Client: The target is a DUF3237 domain-containing protein, with this sequence: MSGAALTSVHVLTIDALLGEVVEVGHVPTGFRRVIPVVGGTVTGGPGSGGPGGGGLEGVVLPGGADWNLERPDGSVELWARYEVRLADGVVVSVTNTALHPPRPQVPILTTPVFEVPEGGPESLRTGVHVGLLVPRLEERRVHIEVHRVGVSA

The starting minibinder is: GEAEERLIELLIEDDRLISAGDPSLYEEIIEVLSEIIDTIEYLIDYYQNEVGNKDKAKIYRIQLRIKKKLYRNYFYKVHGPNKKPPR

Here is the predicted structure of the unmutated complex.
């Protein structure tokens, strides 16, 4: 019997602003949409590292997107890629993925992965992360809380 | 709306200029950031006071703070640390 349990610490909040959806339409794998990411912010949570916690902040750069695919069974693949420029000038790349059913429960769980250059936030550079994504599509926005997963001792 | 579309255009231009890593572009970066700041200030007022969407106004206020920091950093690179930035 294992006594270990999963834990999580909030390390980042992403508020991504979305552009007008580009519909590719029906393709052999399903219905393809490209949902541009055109701006937004990131802010740190208590687990973002550094003295005092929460010092992380930055902006979401335009030029990314969610290469969204609705499968024939109605399930949806999220595959989003975009960059964040932090206030100190460091750029972090984000790839955030999910597979959810039609009409998913909110928040939608995602798997964000970060590419962090030397000198960037260590809480993002390694580890396993889970995103809690809340769509605000009427505002052309998504809100994502990113948690770093750990195991209790 | 038109202000949000303008902001997207400015953010794309700002990113292109910054990514070039070219000090001869610093004055242009300052000018683009100044226009970004003006546009965001308009959007904050619009969402806070005309639409009543406090969450979106808050997002733009965070973005404003970050863009002002960035503006001041480039301003100091061009004008030196002893000049007071207008923003």
């Amino acid at each position: 019997m294992s006594g270990a349990a999963l834990t999580s610490v909030h390390v980042l909040t992403i508020d991504a602003l979305l552009g007008e959806v580009v519909e590719v339409g029906h393709v052999p794998t399903g219905f393809r949409r490209v949902i541009p990411v055109v701006g937004g912010t990131v802010t740190g949570g208590p687990g973002s590292g550094g003295p005092g916690g929460g010092g992380l902040e930055g902006v979401v750069l335009p030029g990314g997107a969610d290469w969204n695919l609705e499968r024939p069974d109605g399930s949806v693949e999220l595959w989003a890629r975009y960059e964040v420029r932090l206030a100190d000038g460091v750029v972090v790349s984000v790839t955030n993925t999910a597979l959810h059913p039609p009409r998913p429960q909110v928040p939608i769980l995602t798997t964000p992965v970060f590419e962090v250059p030397e000198g960037g936030p260590e809480s993002l550079r390694t580890g396993v992360h889970v995103g809690l994504l809340v769509p605000r599509l009427e505002e052309r926005r998504v809100h994502i809380e990113v948690h770093r997963v750990g195991v209790s001792a | 709306g038109e202000a949000e579309e303008r902001l997207i255009e400015l953010l794309i231009e700002d990113d292109r200029l910054i990514s070039a890593g070219d000090p001869s572009l610093y004055e242009e970066i300052i000018e683009v950031l100044s226009e970004i700041i003006d546009t965001i200030e308009y959007l904050i007022d619009y969402y806070q006071n005309e639409v009543g969407n406090k969450d979106k106004a808050k997002i733009y206020r965070i973005q404003l703070r970050i863009k002002k920091k960035l503006y001041r950093n480039y301003f100091y690179k061009v004008h030196g640390p002893n000049k007071k930035p207008p923003r």

Consultant: All structures and outcomes here are computed, and none is confirmed by experiment.

Client: What does mutating the binder's aspartate 15 to tyrosine do?

Consultant: Asp15, in helix 1, has no assignable partner, because the starting design has no reliable placement on the target. The mutation is computed to be unfavorable, and the placement stays uncertain.

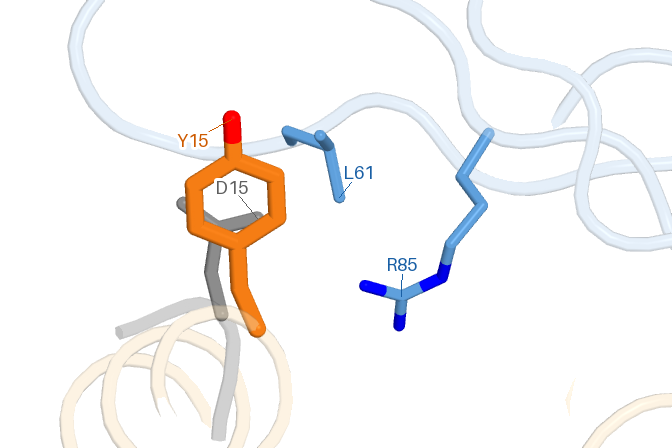
Aspartate 15 to tyrosine, with the old side chain gray, the new one orange, and target Leu61 and Arg85 blue. Dashes in these pictures mark polar contacts in a single prediction; the text follows the consensus of the predictions, so the two can differ.

Client: And tyrosine 60 to glutamine with isoleucine 62 to phenylalanine?

Consultant: Both sit in helix 3, their contacts unknown. Against the start, the pair is computed to be unfavorable. No dependable pose emerges, and their effects cannot be separated.

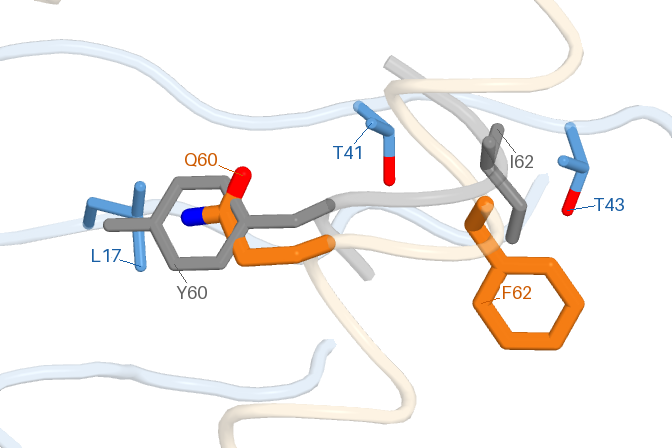
Tyrosine 60 to glutamine and isoleucine 62 to phenylalanine, with target Leu17, Thr41 and Thr43.

Client: Aspartate 55 to glutamate?

Consultant: This helix 3 mutation is computed to be neutral, so the start stays. The longer side chain keeps its charge and only grazes target Arg141.

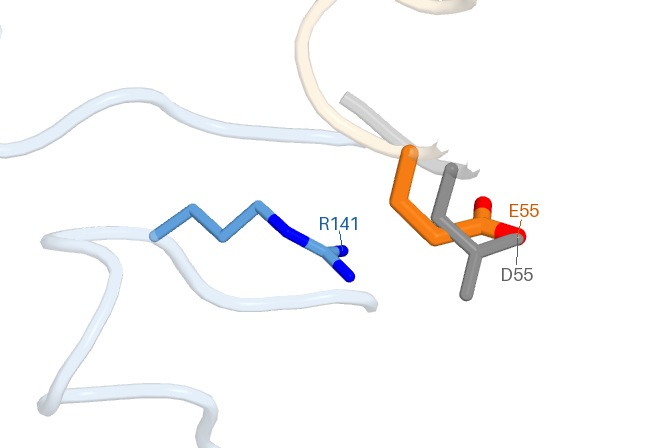
Aspartate 55 to glutamate, with target Arg141.

Client: How about arginine 65 to tyrosine?

Consultant: Trading this helix 3 charge for an aromatic ring is computed to be unfavorable. There is no trustworthy pose to explain why.

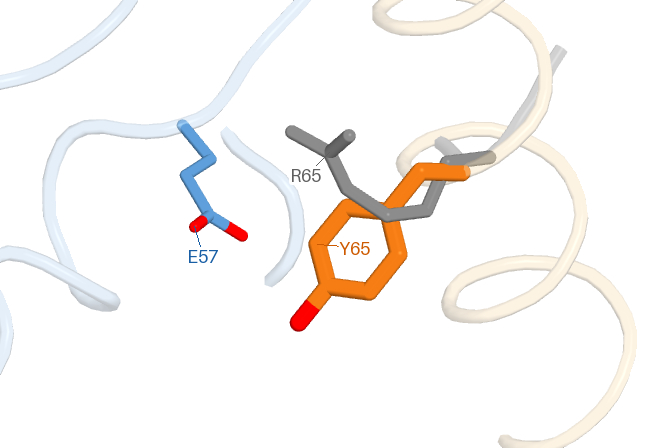
Arginine 65 to tyrosine, with target Glu57.

Client: Isoleucine 66 to serine?

Consultant: Also in helix 3, it is computed to be unfavorable. Losing hydrophobic surface may matter, but the binder's position remains unresolved.

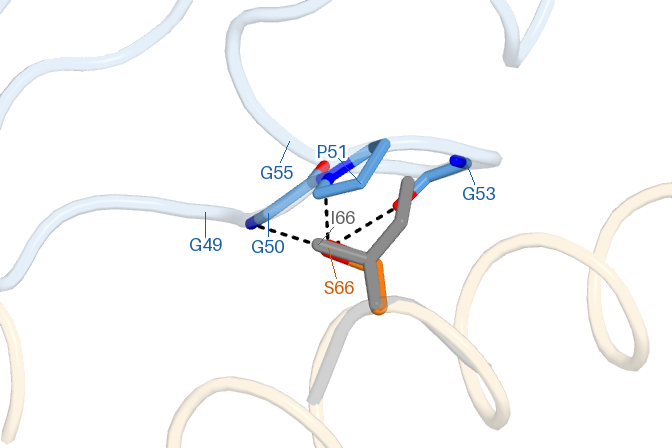
Isoleucine 66 to serine, with the old binder overlaid on the new pose by target Gly49, Gly50 and Pro51.

Client: Leucine 11 to arginine?

Consultant: Adding this charge to helix 1 is computed to be unfavorable, again without reliable contacts to interpret. The start remains the running best.

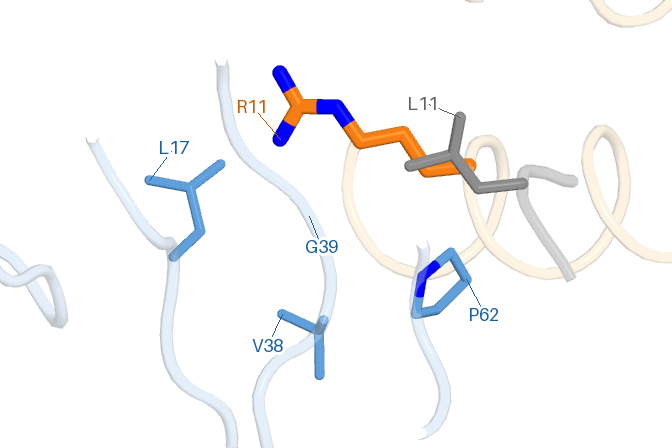
Leucine 11 to arginine, with target Leu17, Val38, Gly39 and Pro62.

Client: What about leucine 70 to phenylalanine?

Consultant: Leu70, in helix 3, has no defined partners in the start. The mutation is computed to be strongly favorable and gives a new running best. The binder now takes a definite pose, with Phe70 against target Arg85 and Ala87. The broad ring probably covers alanine's methyl group and arginine's long side chain better than leucine can.

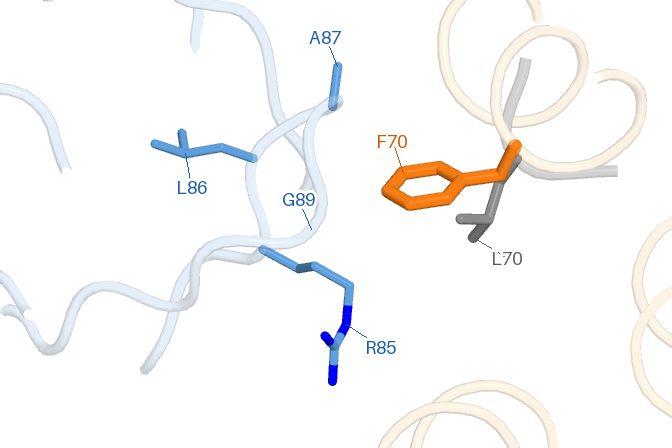
Leucine 70 to phenylalanine, with target Arg85, Leu86, Ala87 and Gly89.

Client: On that background, arginine 65 to tyrosine with lysine 69 to arginine?

Consultant: Both original residues form salt bridges from helix 3 to target Glu57. The variant is computed to be strongly unfavorable, and the pose becomes uncertain. Removing the charge at 65 is a plausible cause, though reshaping the one at 69 may contribute.

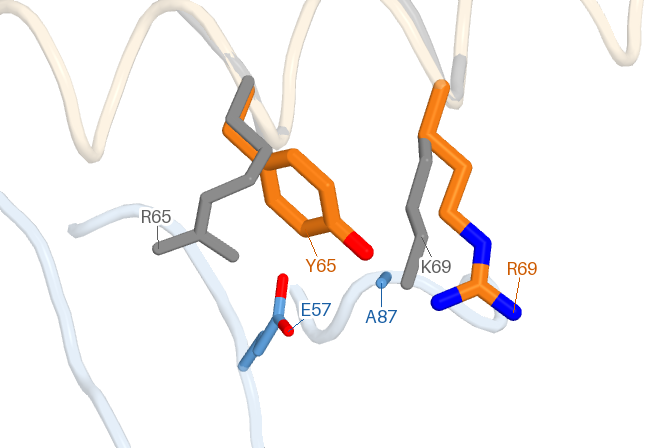
Arginine 65 to tyrosine and lysine 69 to arginine, overlaid on the earlier pose by target Glu57 and Ala87.

Client: Aspartate 15 to isoleucine with lysine 56 to glutamate?

Consultant: Binder Asp15 forms a salt bridge with target Arg85, and Lys56, in helix 3, hydrogen-bonds to the backbone of target Glu139. Together the mutations are computed to be strongly unfavorable, leaving no clear pose. Isoleucine cannot pair with arginine, and glutamate may repel Glu139, so either could be responsible.

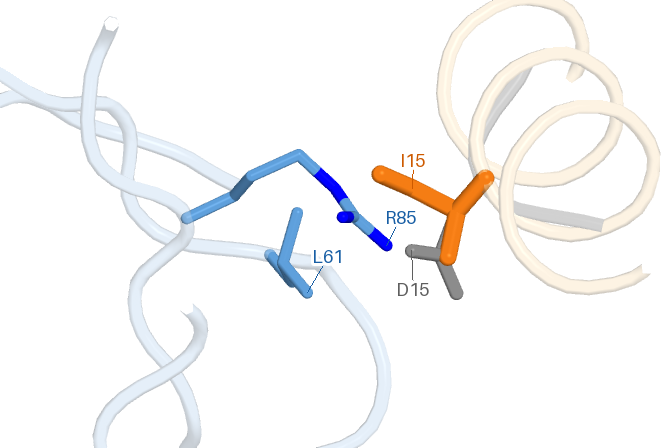
Aspartate 15 to isoleucine, overlaid on the earlier pose by target Leu61 and Arg85.

Client: Glutamine 63 to leucine with phenylalanine 70 back to leucine?

Consultant: Gln63, in helix 3, rests on target Thr41, and Phe70 on target Arg85 and Ala87. The result is computed to be strongly unfavorable, with no settled placement. Losing the ring could account for that, so the effect of Leu63 is unclear.

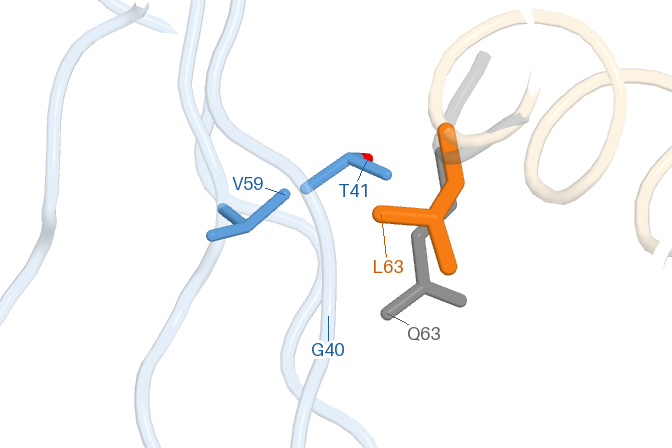
Glutamine 63 to leucine, with target Gly40, Thr41 and Val59.

Client: What happens with isoleucine 59 to threonine?

Consultant: Ile59, in helix 3, lies against the target's Asp15 and Arg141. Threonine is computed to be strongly unfavorable, and the pose is no longer reliable. Although those partners are charged, the site seems to need isoleucine's nonpolar bulk.

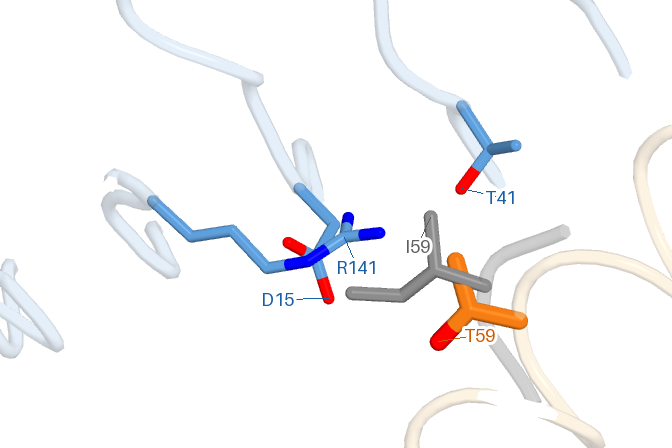
Isoleucine 59 to threonine, with target Asp15, Thr41 and Arg141.

Client: Isoleucine 62 to tyrosine with phenylalanine 70 to histidine?

Consultant: Ile62 contacts target Thr41 and Thr43, while Phe70 covers target Arg85 and Ala87. This pair is computed to be strongly unfavorable and has no dependable pose. Tyrosine may crowd the threonines, or histidine may be too small and polar to replace phenylalanine.

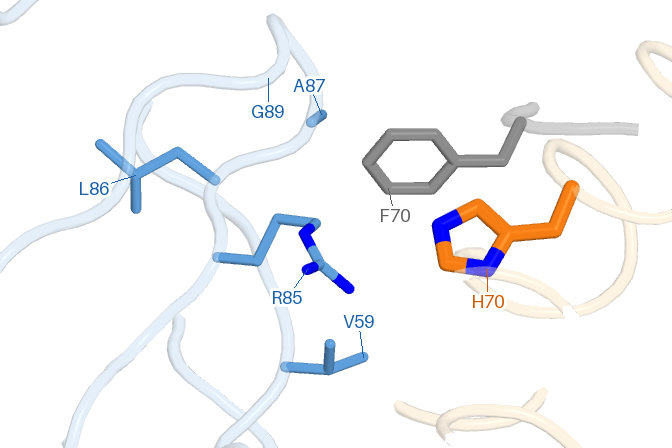
Phenylalanine 70 to histidine, with target Val59, Arg85, Leu86 and Ala87.

Client: And lysine 56 to methionine?

Consultant: Lys56 donates a hydrogen bond to the backbone of target Glu139. Replacing it is computed to be strongly favorable, so Met56 joins Phe70 in the running best. Methionine nestles against Glu139, while binder Gln63 leaves target Thr41. A flexible nonpolar chain probably fits here without the cost of partly burying a charge.

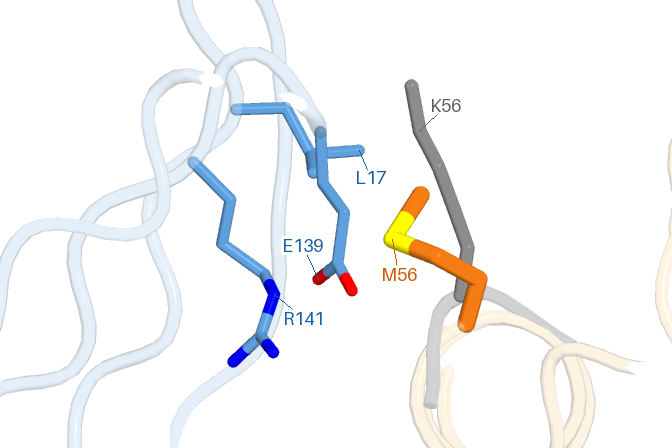
Lysine 56 to methionine, with target Leu17, Glu139 and Arg141.

Client: Leucine 11 to glutamine with lysine 67 to glutamate?

Consultant: Leu11 sits against target Pro62, and Lys67, in helix 3, just brushes target Val59. The variant is computed to be favorable, and both mutations enter the running best. The new residues keep those same contacts. Elsewhere, binder Ile8 gains target Pro62, binder Gln63 gains target Val59, and Phe70 loses target Gly89. A small shift in seating may explain the gain, but neither mutation can be credited alone.

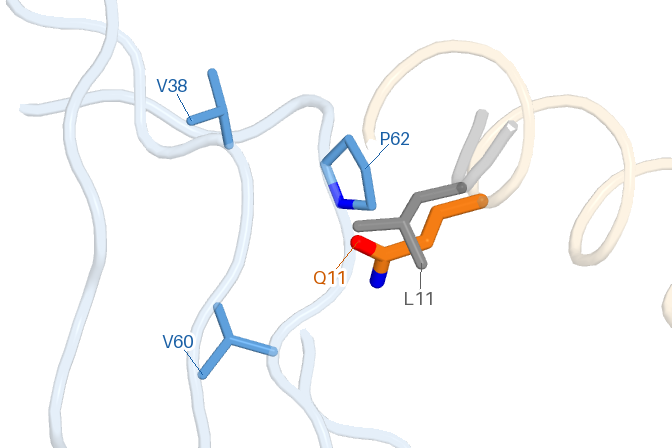
Leucine 11 to glutamine, with target Val38, Val60 and Pro62.

Client: Aspartate 55 to leucine with phenylalanine 70 to leucine?

Consultant: Asp55 hardly reaches target Arg141, whereas Phe70 lies across target Arg85, Leu86 and Ala87. The combination is computed to be strongly unfavorable. Leu70 only skims Arg85 and Ala87, Leu55 grazes target Glu139 and Arg141, and binder Asn53 loses its hydrogen bond to Glu139. The missing ring is the likelier cause, though Leu55 may share the blame.

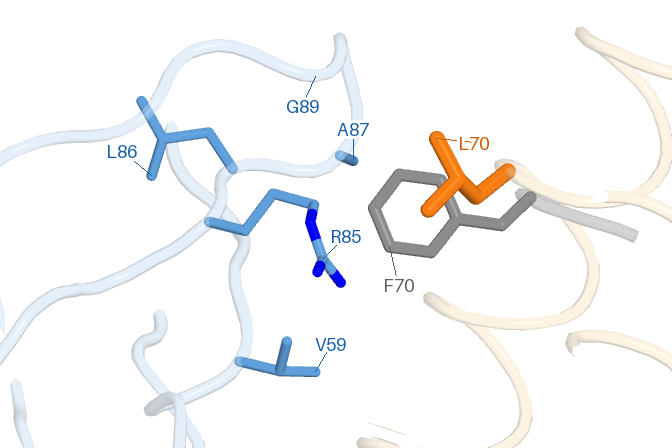
Phenylalanine 70 to leucine, with target Val59, Arg85, Leu86 and Ala87.

Client: How does isoleucine 59 to tyrosine fare?

Consultant: Ile59 still meets the target's Asp15 and Arg141. Tyrosine is computed to be unfavorable. It keeps both partners, adds target Leu17, Gly40 and Thr41, and hydrogen-bonds to the Gly40 backbone. Binder Asp15 also gains target Leu61, and binder Gln63 and Ile66 gain Thr41. However, binder Met56 and Tyr60 lose Leu17, and Ile8 loses target Pro62. The ring seems to displace packing worth more than the contacts it adds.

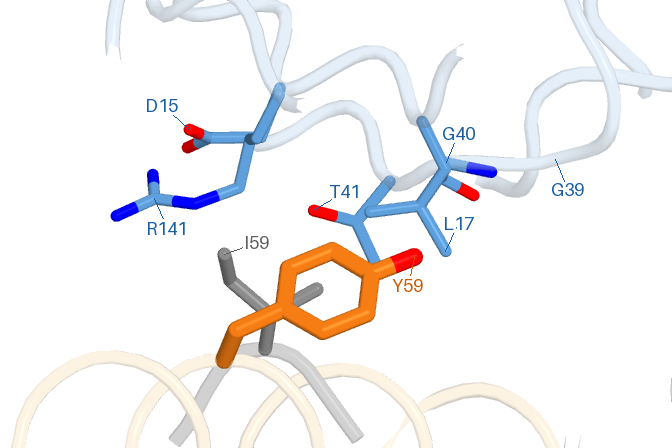
Isoleucine 59 to tyrosine, with target Asp15, Leu17, Gly40, Thr41 and Arg141.

Client: Tyrosine 60 to glutamate?

Consultant: Tyr60 leans on target Leu17. The mutation is computed to be strongly unfavorable. Glu60 finds no lasting partner, and binder Ile8, Met56 and Gln63 lose target Pro62, Leu17 and Val59, respectively. A carboxylate is poor cover for leucine, and the ring probably helps seat the wider interface.

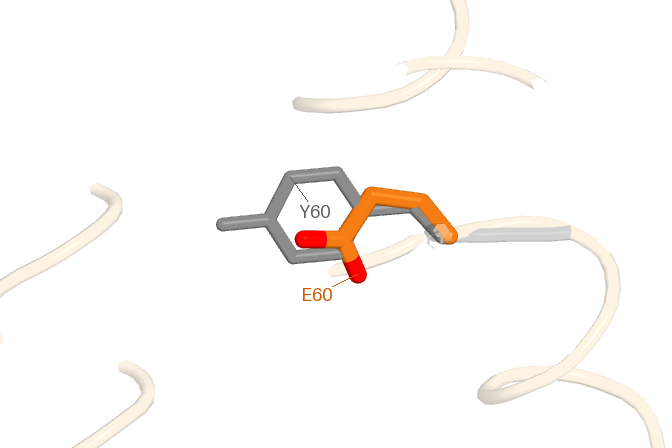
Tyrosine 60 to glutamate, with the old binder overlaid on the new pose and no target residue near enough to draw.

Client: Aspartate 55 to asparagine?

Consultant: Asp55 makes only glancing contact with target Arg141. The swap is computed to be neutral and is not kept. Asn55 lightly touches target Glu139 and Arg141, and the charge at this peripheral position appears to matter little.

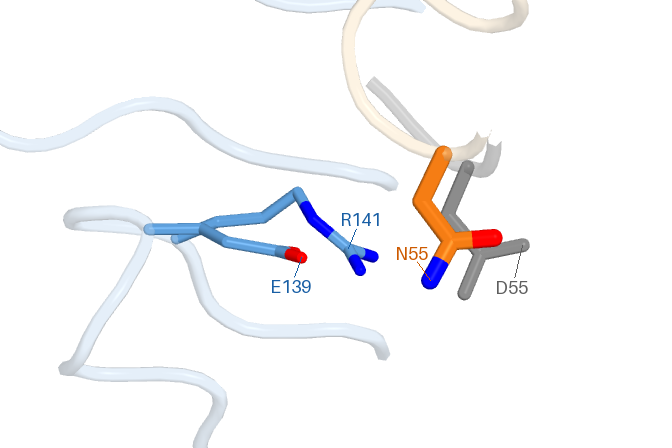
Aspartate 55 to asparagine, with target Glu139 and Arg141.

Client: Which design ranks best overall?

Consultant: The one combining leucine 11 to glutamine, lysine 56 to methionine, lysine 67 to glutamate and leucine 70 to phenylalanine. It is computed to be far more favorable than the start, with a confidently predicted interface. Its sequence is: GEAEERLIELQIEDDRLISAGDPSLYEEIIEVLSEIIDTIEYLIDYYQNEVGNKDMAKIYRIQLRIEKKFYRNYFYKVHGPNKKPPR

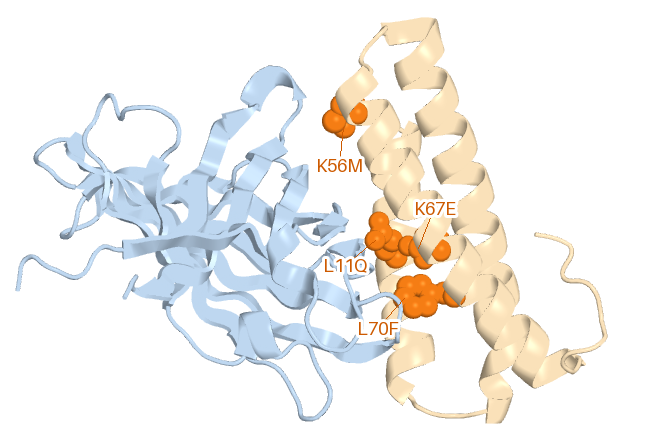
The final complex, with the target pale blue, the binder pale orange, and side chains that differ from the start as orange spheres.

Client: What does this target want from a binder?

Consultant: The predictions favor helix 3 laying nonpolar side chains across the target's strands. The best-supported choices are phenylalanine at 70 on target Arg85, Leu86 and Ala87, methionine at 56 on target Leu17 and Glu139, isoleucine at 59 on target Asp15 and Arg141, and tyrosine at 60 on target Leu17. Binder Ile62 extends this face over target Thr41 and Thr43, while binder Gln63 and Ile66 meet target Val59.

The favored design also pairs charges, setting binder Arg65 and Lys69 against target Glu57 and binder Asp15 against target Arg85, though in this pose they are mutated only in pairs. Binder Ile8, Gln11 and Ile12 gather around target Pro62, and the binder's loop residue Asn53 hydrogen-bonds to target Glu139. Position 55 tolerates similar polar residues.

The predictions argue against giving up the phenyl ring at 70, placing an acid at 60, or removing the salt-bridging charges. At 59 they favor a medium-sized hydrophobic side chain over both smaller, polar threonine and bulky tyrosine, even though tyrosine touches more of the target.